The target was the phosphocarrier protein NPr from Alphaproteobacteria.

Target sequence: MQDTYSERFEIINEKGLHARAAAKLVETVERYDATAEIFKDGLQACGNSIMGLLMLAASRGTFIDVNTNGNQAKDLSEAIGVLIAARFGEDF

Starting nanobody (VHH), numbered sequentially along the chain: QLQLVESGGGLVQAGGSLRLSCTASGSARYMGWFRQGPGKEREFVAVIAMSTGITYYVDSVKGRFTISRDNAKNTLYLQMNSLKSEDTAVYYCAAMIGVVISGTYWGKGTRVTVSS

Predicted complex (target, then binder):
């Protein structure tokens, strides 16, 4: 049975969802047996598309809605939350 | 307000080990460790999702540090092995109710000094 999971995250790192952060997000998505769709202000991106993620222009203090679907949907959602909480591995 | 109390810091020789603890006054969705070395800005070390145990580490500590939790005690741990002088810092426990800027709570920090 495939699960669907939805969660809202604030972008909390100073540089926001820029190229390196987007690459780490794609890398995270690709580790799980699930897919992610990411929404911001009426825009949508696939979690495996760096260009799509960059087009969201998700700066510090903006929110994204993340829908995950698949066998590991909850785990992927939690991994995305962990990555954002880690500020995408950036100092701030 | 969520309160965090760190312990376990101290003086240790290079190559040695320390285990840090952080007890939270309530539940959090994510907990982690940050550190601030002499003359440096605070930097990320490790974070764990309290429900699933999914972790993320900064590259410089992978293979040497292990983050873990005990949900029954609302306690976070950092096992630090193979310590290096560059690990010298004040280590801060952080807790997040959710991933929001206003939802991050910080402890007062515990000092770790690694001597050669």
């Amino acid at each position: 049975m495939q699960d669907t999971y939805s969660e809202r995250f604030e972008i909390i790192n100073e540089k926001g969802l820029h190229a390196r952060a987007a690459a780490k997000l794609v890398e995270t998505v690709e580790r799980y047996d699930a897919t992610a769709e990411i929404f911001k202000d009426g825009l949508q991106a696939c979690g495996n598309s760096i260009m799509g993620l960059l087009m969201l222009a998700a700066s510090r203090g903006t929110f994204i809605d993340v829908n995950t679907n698949g066998n590991q949907a909850k785990d992927l959602s939690e991994a995305i939350g962990v990555l954002i909480a880690a500020r995408f591995g950036e100092d701030f | 307000q969520l309160q965090l109390v760190e312990s376990g810091g101290g003086l240790v020789q290079a190559g040695g080990s320390l285990r840090l603890s952080c007890t939270a006054s309530g539940s959090a969705r994510y907990m982690g460790w940050f550190r601030q070395g002499p003359g440096k800005e605070r930097e990320f070390v490790a974070v764990i999702a309290m429900s699933t145990g999914i972790t993320y580490y900064v590259d410089s500590v992978k293979g040497r540090f292990t983050i873990s939790r005990d949900n029954a005690k609302n306690t976070l741990y950092l096992q630090m092995n193979s310590l290096k002088s560059e690990d010298t810092a004040v280590y801060y426990c952080a807790a997040m109710i959710g991933v929001v800027i206003s939802g991050t709570y910080w402890g007062k920090g515990t000092r770790v000094t690694v001597s050669s």

All structures and binding effects described here were predicted by computation, and none was measured in the laboratory.

The first variant carried I101S. Binder Ile101 had rested against target Glu10, Ile12 and Arg60, with a backbone hydrogen bond to Glu10. Predicted binding moved downward from the starting design. Ser101 only grazed target Glu10 and Phe63, and binder Val99 lost its backbone bond to Glu10 and its packing on target Ile84 and Ala85. A small polar side chain probably could not anchor this loop.

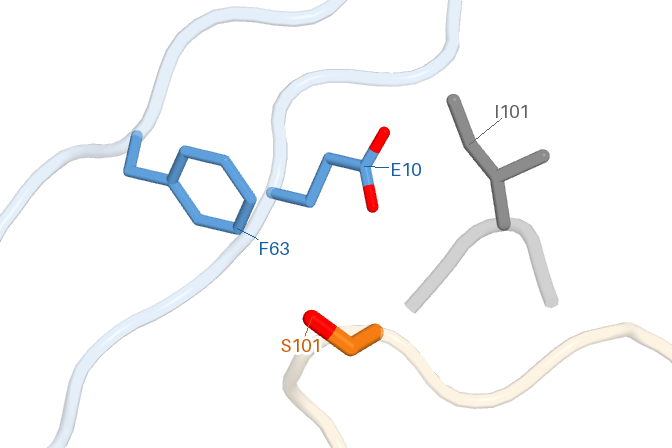
I101S near target Glu10 and Phe63, with the old binder laid onto the new pose, the old side chain gray, the new one orange and target residues blue. The close-ups each come from a single predicted structure, whose polar contacts are dashed; the text follows the consensus of the predictions, so the two can differ.

Y30R replaced a binder tyrosine that lay against target Gly81 and Val82. With Y30R installed, the nanobody was predicted to be an inferior binder to the start. Arg30 kept both contacts and formed a salt bridge with target Glu7, but binder Val99 lost contact with target Phe9 and Ile84. The new charge pair apparently did not repay the disturbed packing.

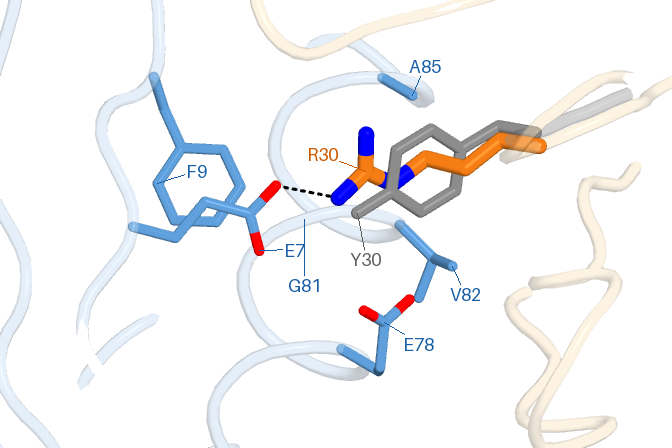
Y30R with target Glu7, Phe9, Glu78, Gly81, Val82 and Ala85.

Y56M changed a binder tyrosine that covered target Leu83 and Ala86. Its computed effect was a looser hold on the target. Met56 touched the same residues, so the contacts did not explain the result; a rigid ring may suit this helix surface better than a flexible chain.

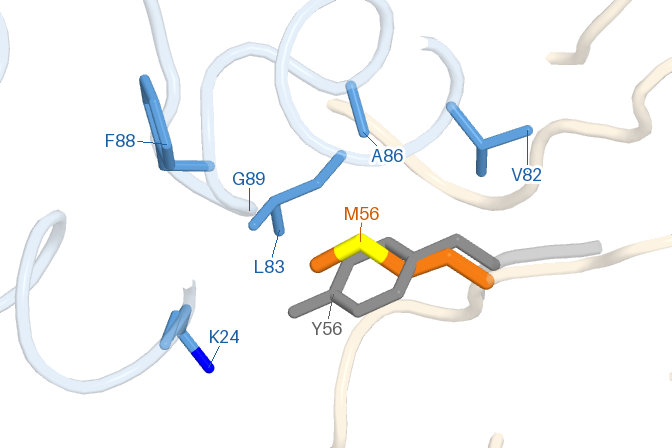
Y56M beside target Val82, Leu83, Ala86 and Phe88.

G98R added a long, basic side chain where the binder had no stable contact with the target. When it was applied, predicted binding strengthened, and the variant became the running best. Arg98 only brushed target Phe63, and binder Phe34 lost contact with target Arg87. Direct packing thus offered little explanation, although replacing glycine may have stiffened the loop, or the charge may have suited the acidic surroundings.

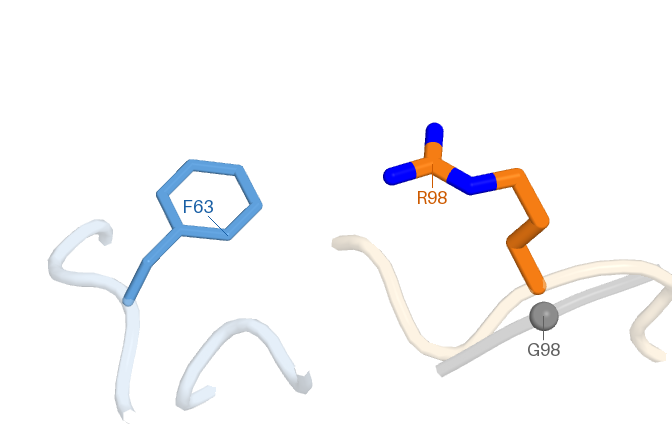
G98R near target Phe63.

On the G98R background, I101G removed the binder side chain that met target Glu10, Ile12 and Arg60. The model indicated greatly impaired binding. Gly101 kept only the backbone hydrogen bond to Glu10, and binder Val99 came away from target Ile84 and Ala85. That bond alone seemed insufficient to seat the loop.

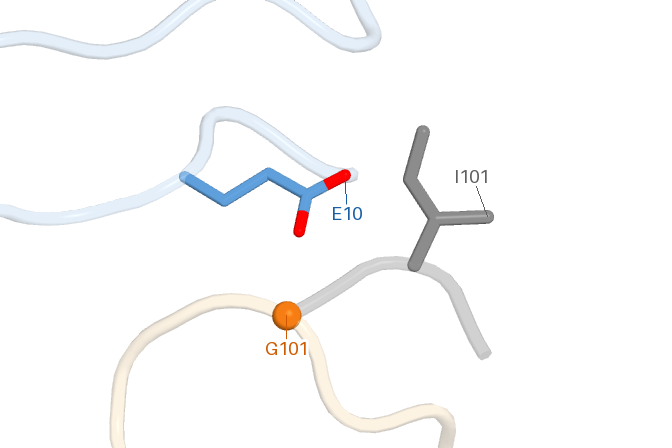
I101G and target Glu10, with the old binder superimposed on the new pose.

A49K lengthened a binder alanine that sat against target Glu78. Predicted binding fell far below that of the running best. Lys49 formed a salt bridge with Glu78, but binder Arg29 lost its bridges to target Glu7 and Glu78, and binder Thr52 lost its packing on Glu78. The lysine probably competed for a glutamate that was already engaged.

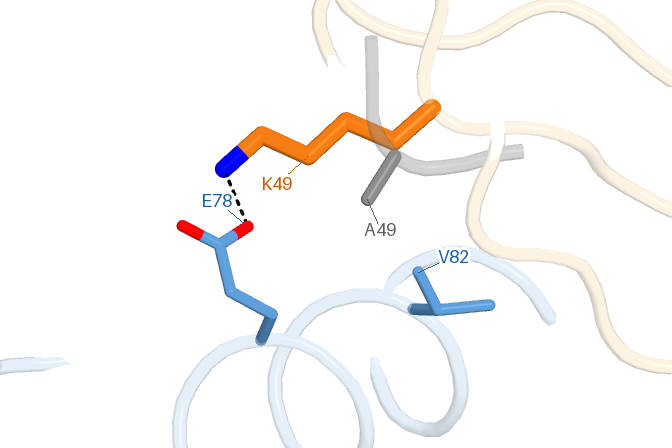
A49K with target Glu78 and Val82.

A49F put an aromatic ring in place of the same alanine beside target Glu78. With this mutation installed, the design was expected to bind less well than the running best. Phe49 contacted target Glu78 and Val82, while the bridge from binder Arg29 to Glu78 was again lost. Both replacements suggested that there was little room here for a large side chain.

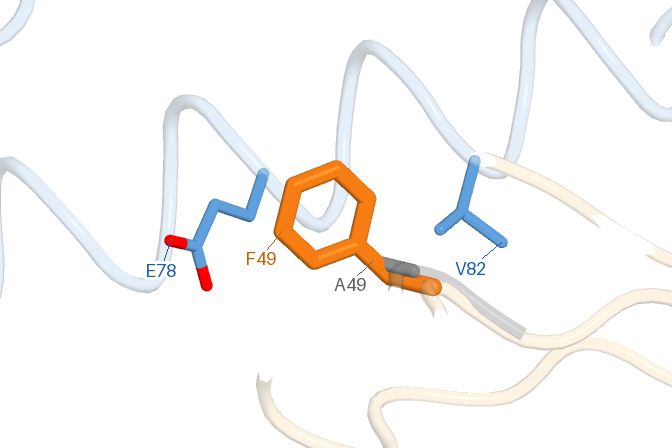
A49F with target Glu78 and Val82.

I54Y enlarged a binder isoleucine that leaned on target Asp75 and Ala79. The modelled hold on the target became much looser. Tyr54 reached target Tyr32, Glu78, Ala79 and Val82, but the Asp75 contact and the bridge from binder Arg29 to Glu78 disappeared. The ring may have crowded the helix around that glutamate.

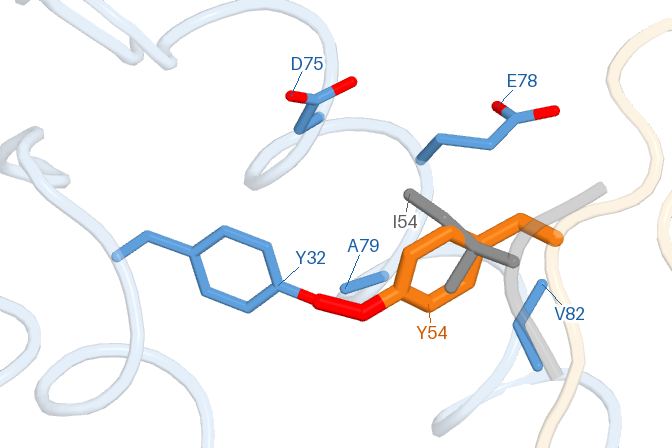
I54Y among target Tyr32, Asp75, Glu78, Ala79 and Val82.

V47L/S102D changed binder Val47, which touched target Val82, and binder Ser102, which had no steady partner. When the pair was applied, computed binding strengthened, and both mutations joined G98R in the running best. Leu47 spanned target Val82, Ala85 and Ala86, whereas Asp102 made no lasting contact. Binder Val99 and Val100 lost contacts with the target strand at Phe9 and Glu10. Broader nonpolar coverage by leucine was a plausible cause of the gain, but neither mutation was tested alone.

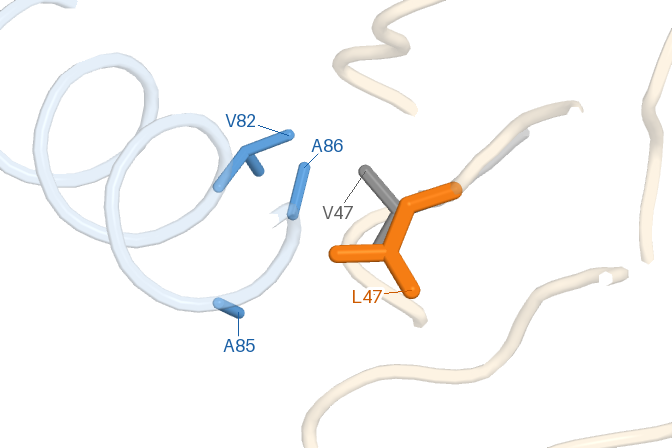
V47L against target Val82, Ala85 and Ala86.

S51T added a methyl group to a binder serine that lightly touched target Glu78. The model returned essentially unaltered binding, and serine was retained. Thr51 had no stable target contact, suggesting that this peripheral position tolerated a conservative change.

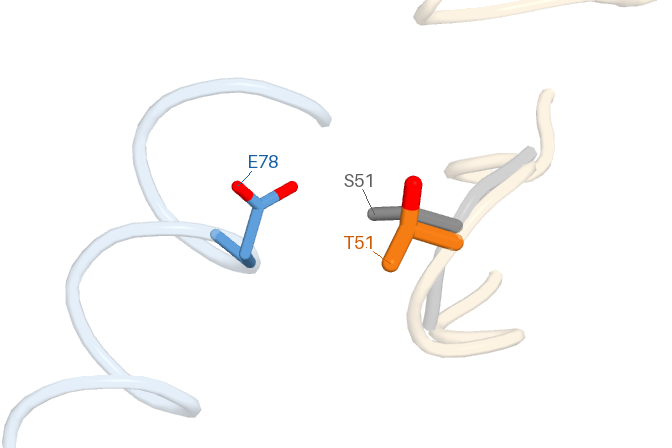
S51T near target Glu78.

Y30N shortened the binder tyrosine that now covered target Gly81, Val82 and Ala85. The predicted direction of binding was downward. Asn30 merely skimmed Val82 and Ala85, and binder Lys62 approached the like-charged target Arg31. As with Y30R, a polar replacement seemed a poor substitute for a flat ring against the helix.

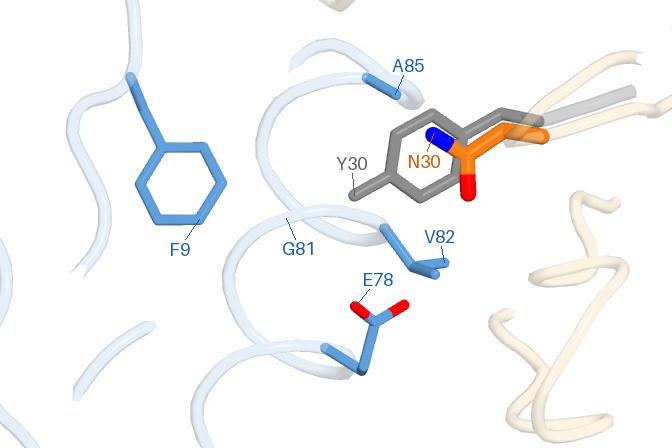
Y30N with target Phe9, Glu78, Gly81, Val82 and Ala85.

V99R replaced a binder valine nestled among target Ile12, Ile84 and Ala85. With V99R installed, the nanobody was predicted to be far inferior to the running best. Arg99 formed a salt bridge with target Glu7 and lay along Phe9, Gly81, Ile84 and Ala85, but binder Ile101 lost its backbone bond to target Glu10. Fitting a long, charged residue into this nonpolar patch probably displaced the loop.

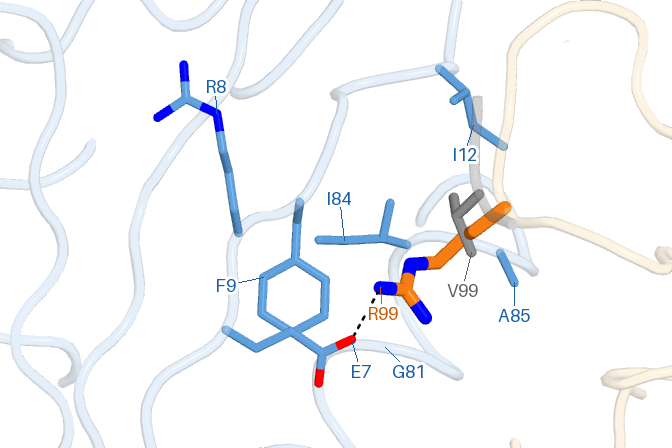
V99R among target Glu7, Phe9, Ile12, Gly81, Ile84 and Ala85.

L47V/I101A shortened two binder residues: Leu47, on target Val82, Ala85 and Ala86, and Ile101, on target Glu10, Ile12 and Arg60. The computed effect was a much looser hold. Val47 no longer reached Ala85, and Ala101 kept only its backbone bond to Glu10, although binder Val99 and Val100 regained their strand contacts. The two effects could not be separated, but the serine and glycine variants suggested that losing Ile101 contributed.

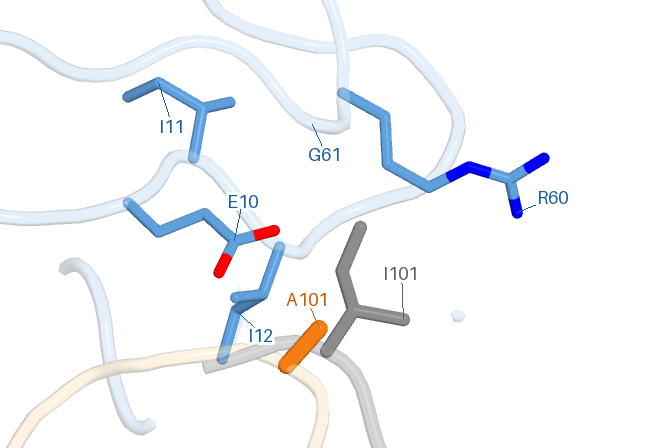
I101A with target Glu10, Ile11, Ile12, Arg60 and Gly61.

V99H introduced an imidazole ring where the binder valine met target Ile12, Ile84 and Ala85. When it was applied, predicted binding weakened. His99 contacted target Phe9, Gly81, Ile84 and Ala85 and hydrogen-bonded to the Gly81 backbone, but left Ile12. Together with V99R, this suggested that the patch preferred a compact nonpolar residue, even when a larger polar one made additional contacts.

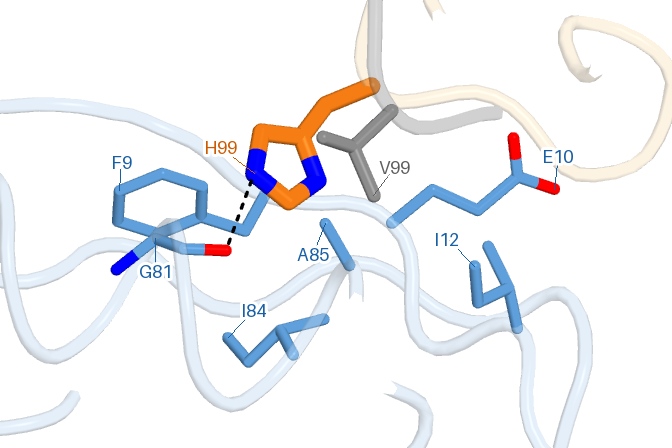
V99H among target Phe9, Glu10, Ile12, Gly81, Ile84 and Ala85.

L47H exchanged the binder leucine lying across target Val82, Ala85 and Ala86. Modelled binding was severely impaired relative to the running best. His47 instead touched target Met51, outside the previous site. A polar ring at this nonpolar contact may have destabilized the original binding arrangement.

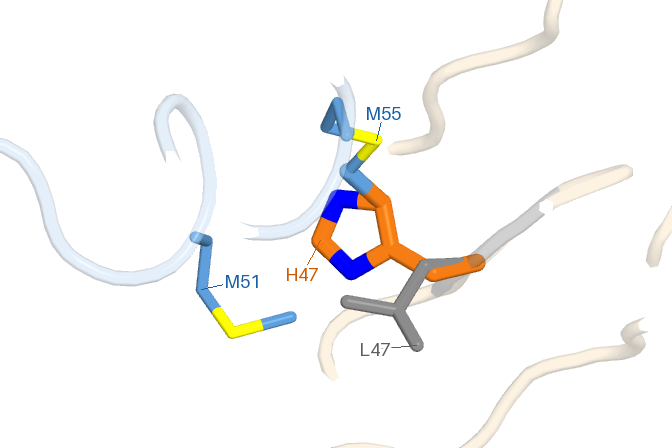
L47H near target Met51 and Met55, with the old binder overlaid on the new pose.

R29K kept the positive charge of a binder residue that formed salt bridges with target Glu7 and Glu78. Predicted binding moved upward, and the mutation was carried into the running best. Lys29 gave up Glu78, but packed against Glu7, kept that bridge and hydrogen-bonded to target Tyr5. Binder Tyr30 and Ser51 gained hydrogen bonds to target Glu7 and Lys74, respectively, although Tyr30 left target Ala85. The slimmer side chain may have let the neighboring polar groups pair more favorably.

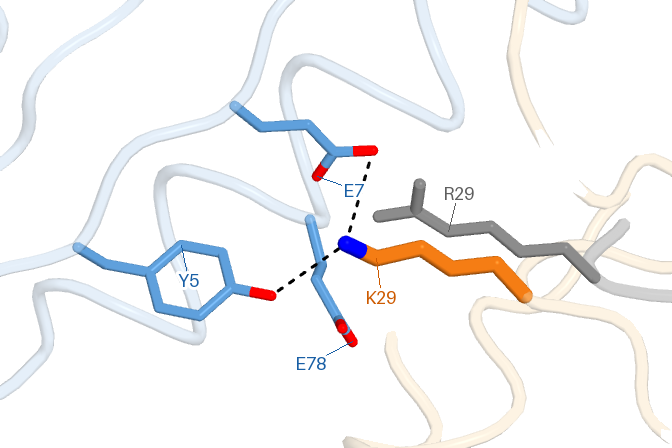
R29K with target Tyr5, Glu7 and Glu78.

M96I placed a branched side chain where binder Met96 rested on target Ala85. With M96I installed, the design was expected to be a poorer binder than the new running best. Ile96 scarcely reached Ala85, and the hydrogen bonds from binder Lys29 to target Tyr5 and from binder Tyr30 to target Glu7 were lost. The reach and flexibility of methionine probably mattered here.

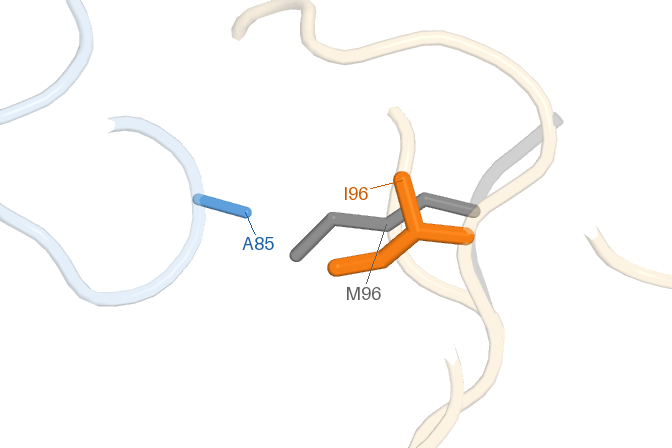
M96I beside target Ala85.

I54P/V100P replaced binder Ile54, which contacted target Tyr32, Asp75 and Ala79, and binder Val100, which contacted target Glu10 and Phe63. The predicted hold on the target loosened. Pro54 lay on target Glu78 and Ala79, and Pro100 on target Glu10 and Ile12, while binder Ile101 lost its backbone bond to Glu10. Proline restricts backbone geometry and may have distorted either segment, but the loss could not be assigned to one mutation.

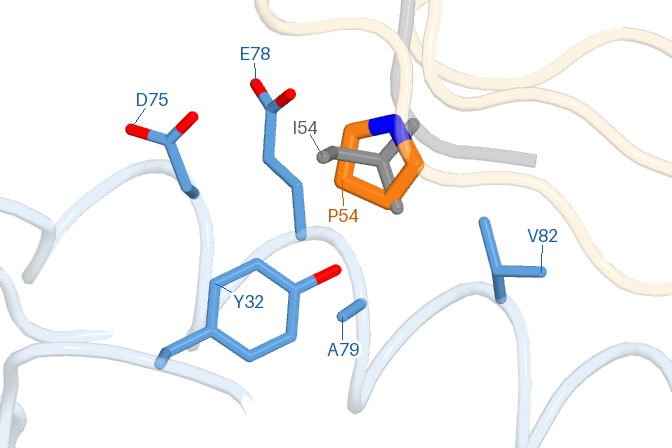
I54P with target Tyr32, Asp75, Glu78, Ala79 and Val82.

The best design overall was R29K/V47L/G98R/S102D. It was predicted to bind far better than the start, and its interface was modelled with confidence.

Final sequence: QLQLVESGGGLVQAGGSLRLSCTASGSAKYMGWFRQGPGKEREFVALIAMSTGITYYVDSVKGRFTISRDNAKNTLYLQMNSLKSEDTAVYYCAAMIRVVIDGTYWGKGTRVTVSS

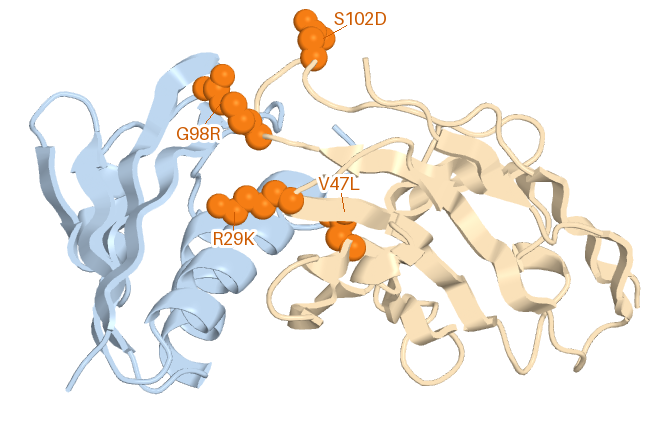
The final complex, with the target pale blue, the binder pale orange and the side chains changed by R29K/V47L/G98R/S102D as orange spheres.

The predictions favored a binder that covered the target helix from Lys74 to Ala86 with well-fitted, largely nonpolar side chains: tyrosines at binder positions 30 and 56, isoleucine at 54, methionine at 96, a small alanine at 49, and leucine at 47, which was introduced together with Asp102. Toward the target strand, they favored a compact valine at binder position 99 and isoleucine at 101, both with backbone hydrogen bonds to target Glu10. Positive charge was favored as binder Lys29, facing target Tyr5 and Glu7, and as binder Arg98, whose benefit the contacts left unexplained.

The changes to avoid, according to the predictions, were shrinking binder residue 101, adding bulk at 49 or 54, placing histidine at 47 or large polar residues at 99, giving up the rings at 30 and 56, and introducing prolines at 54 and 100 together. New salt bridges from binder positions 30, 49 and 99 each came with lost contacts elsewhere and weaker predicted binding, so preserving the existing fit appeared to matter more than adding a charge pair.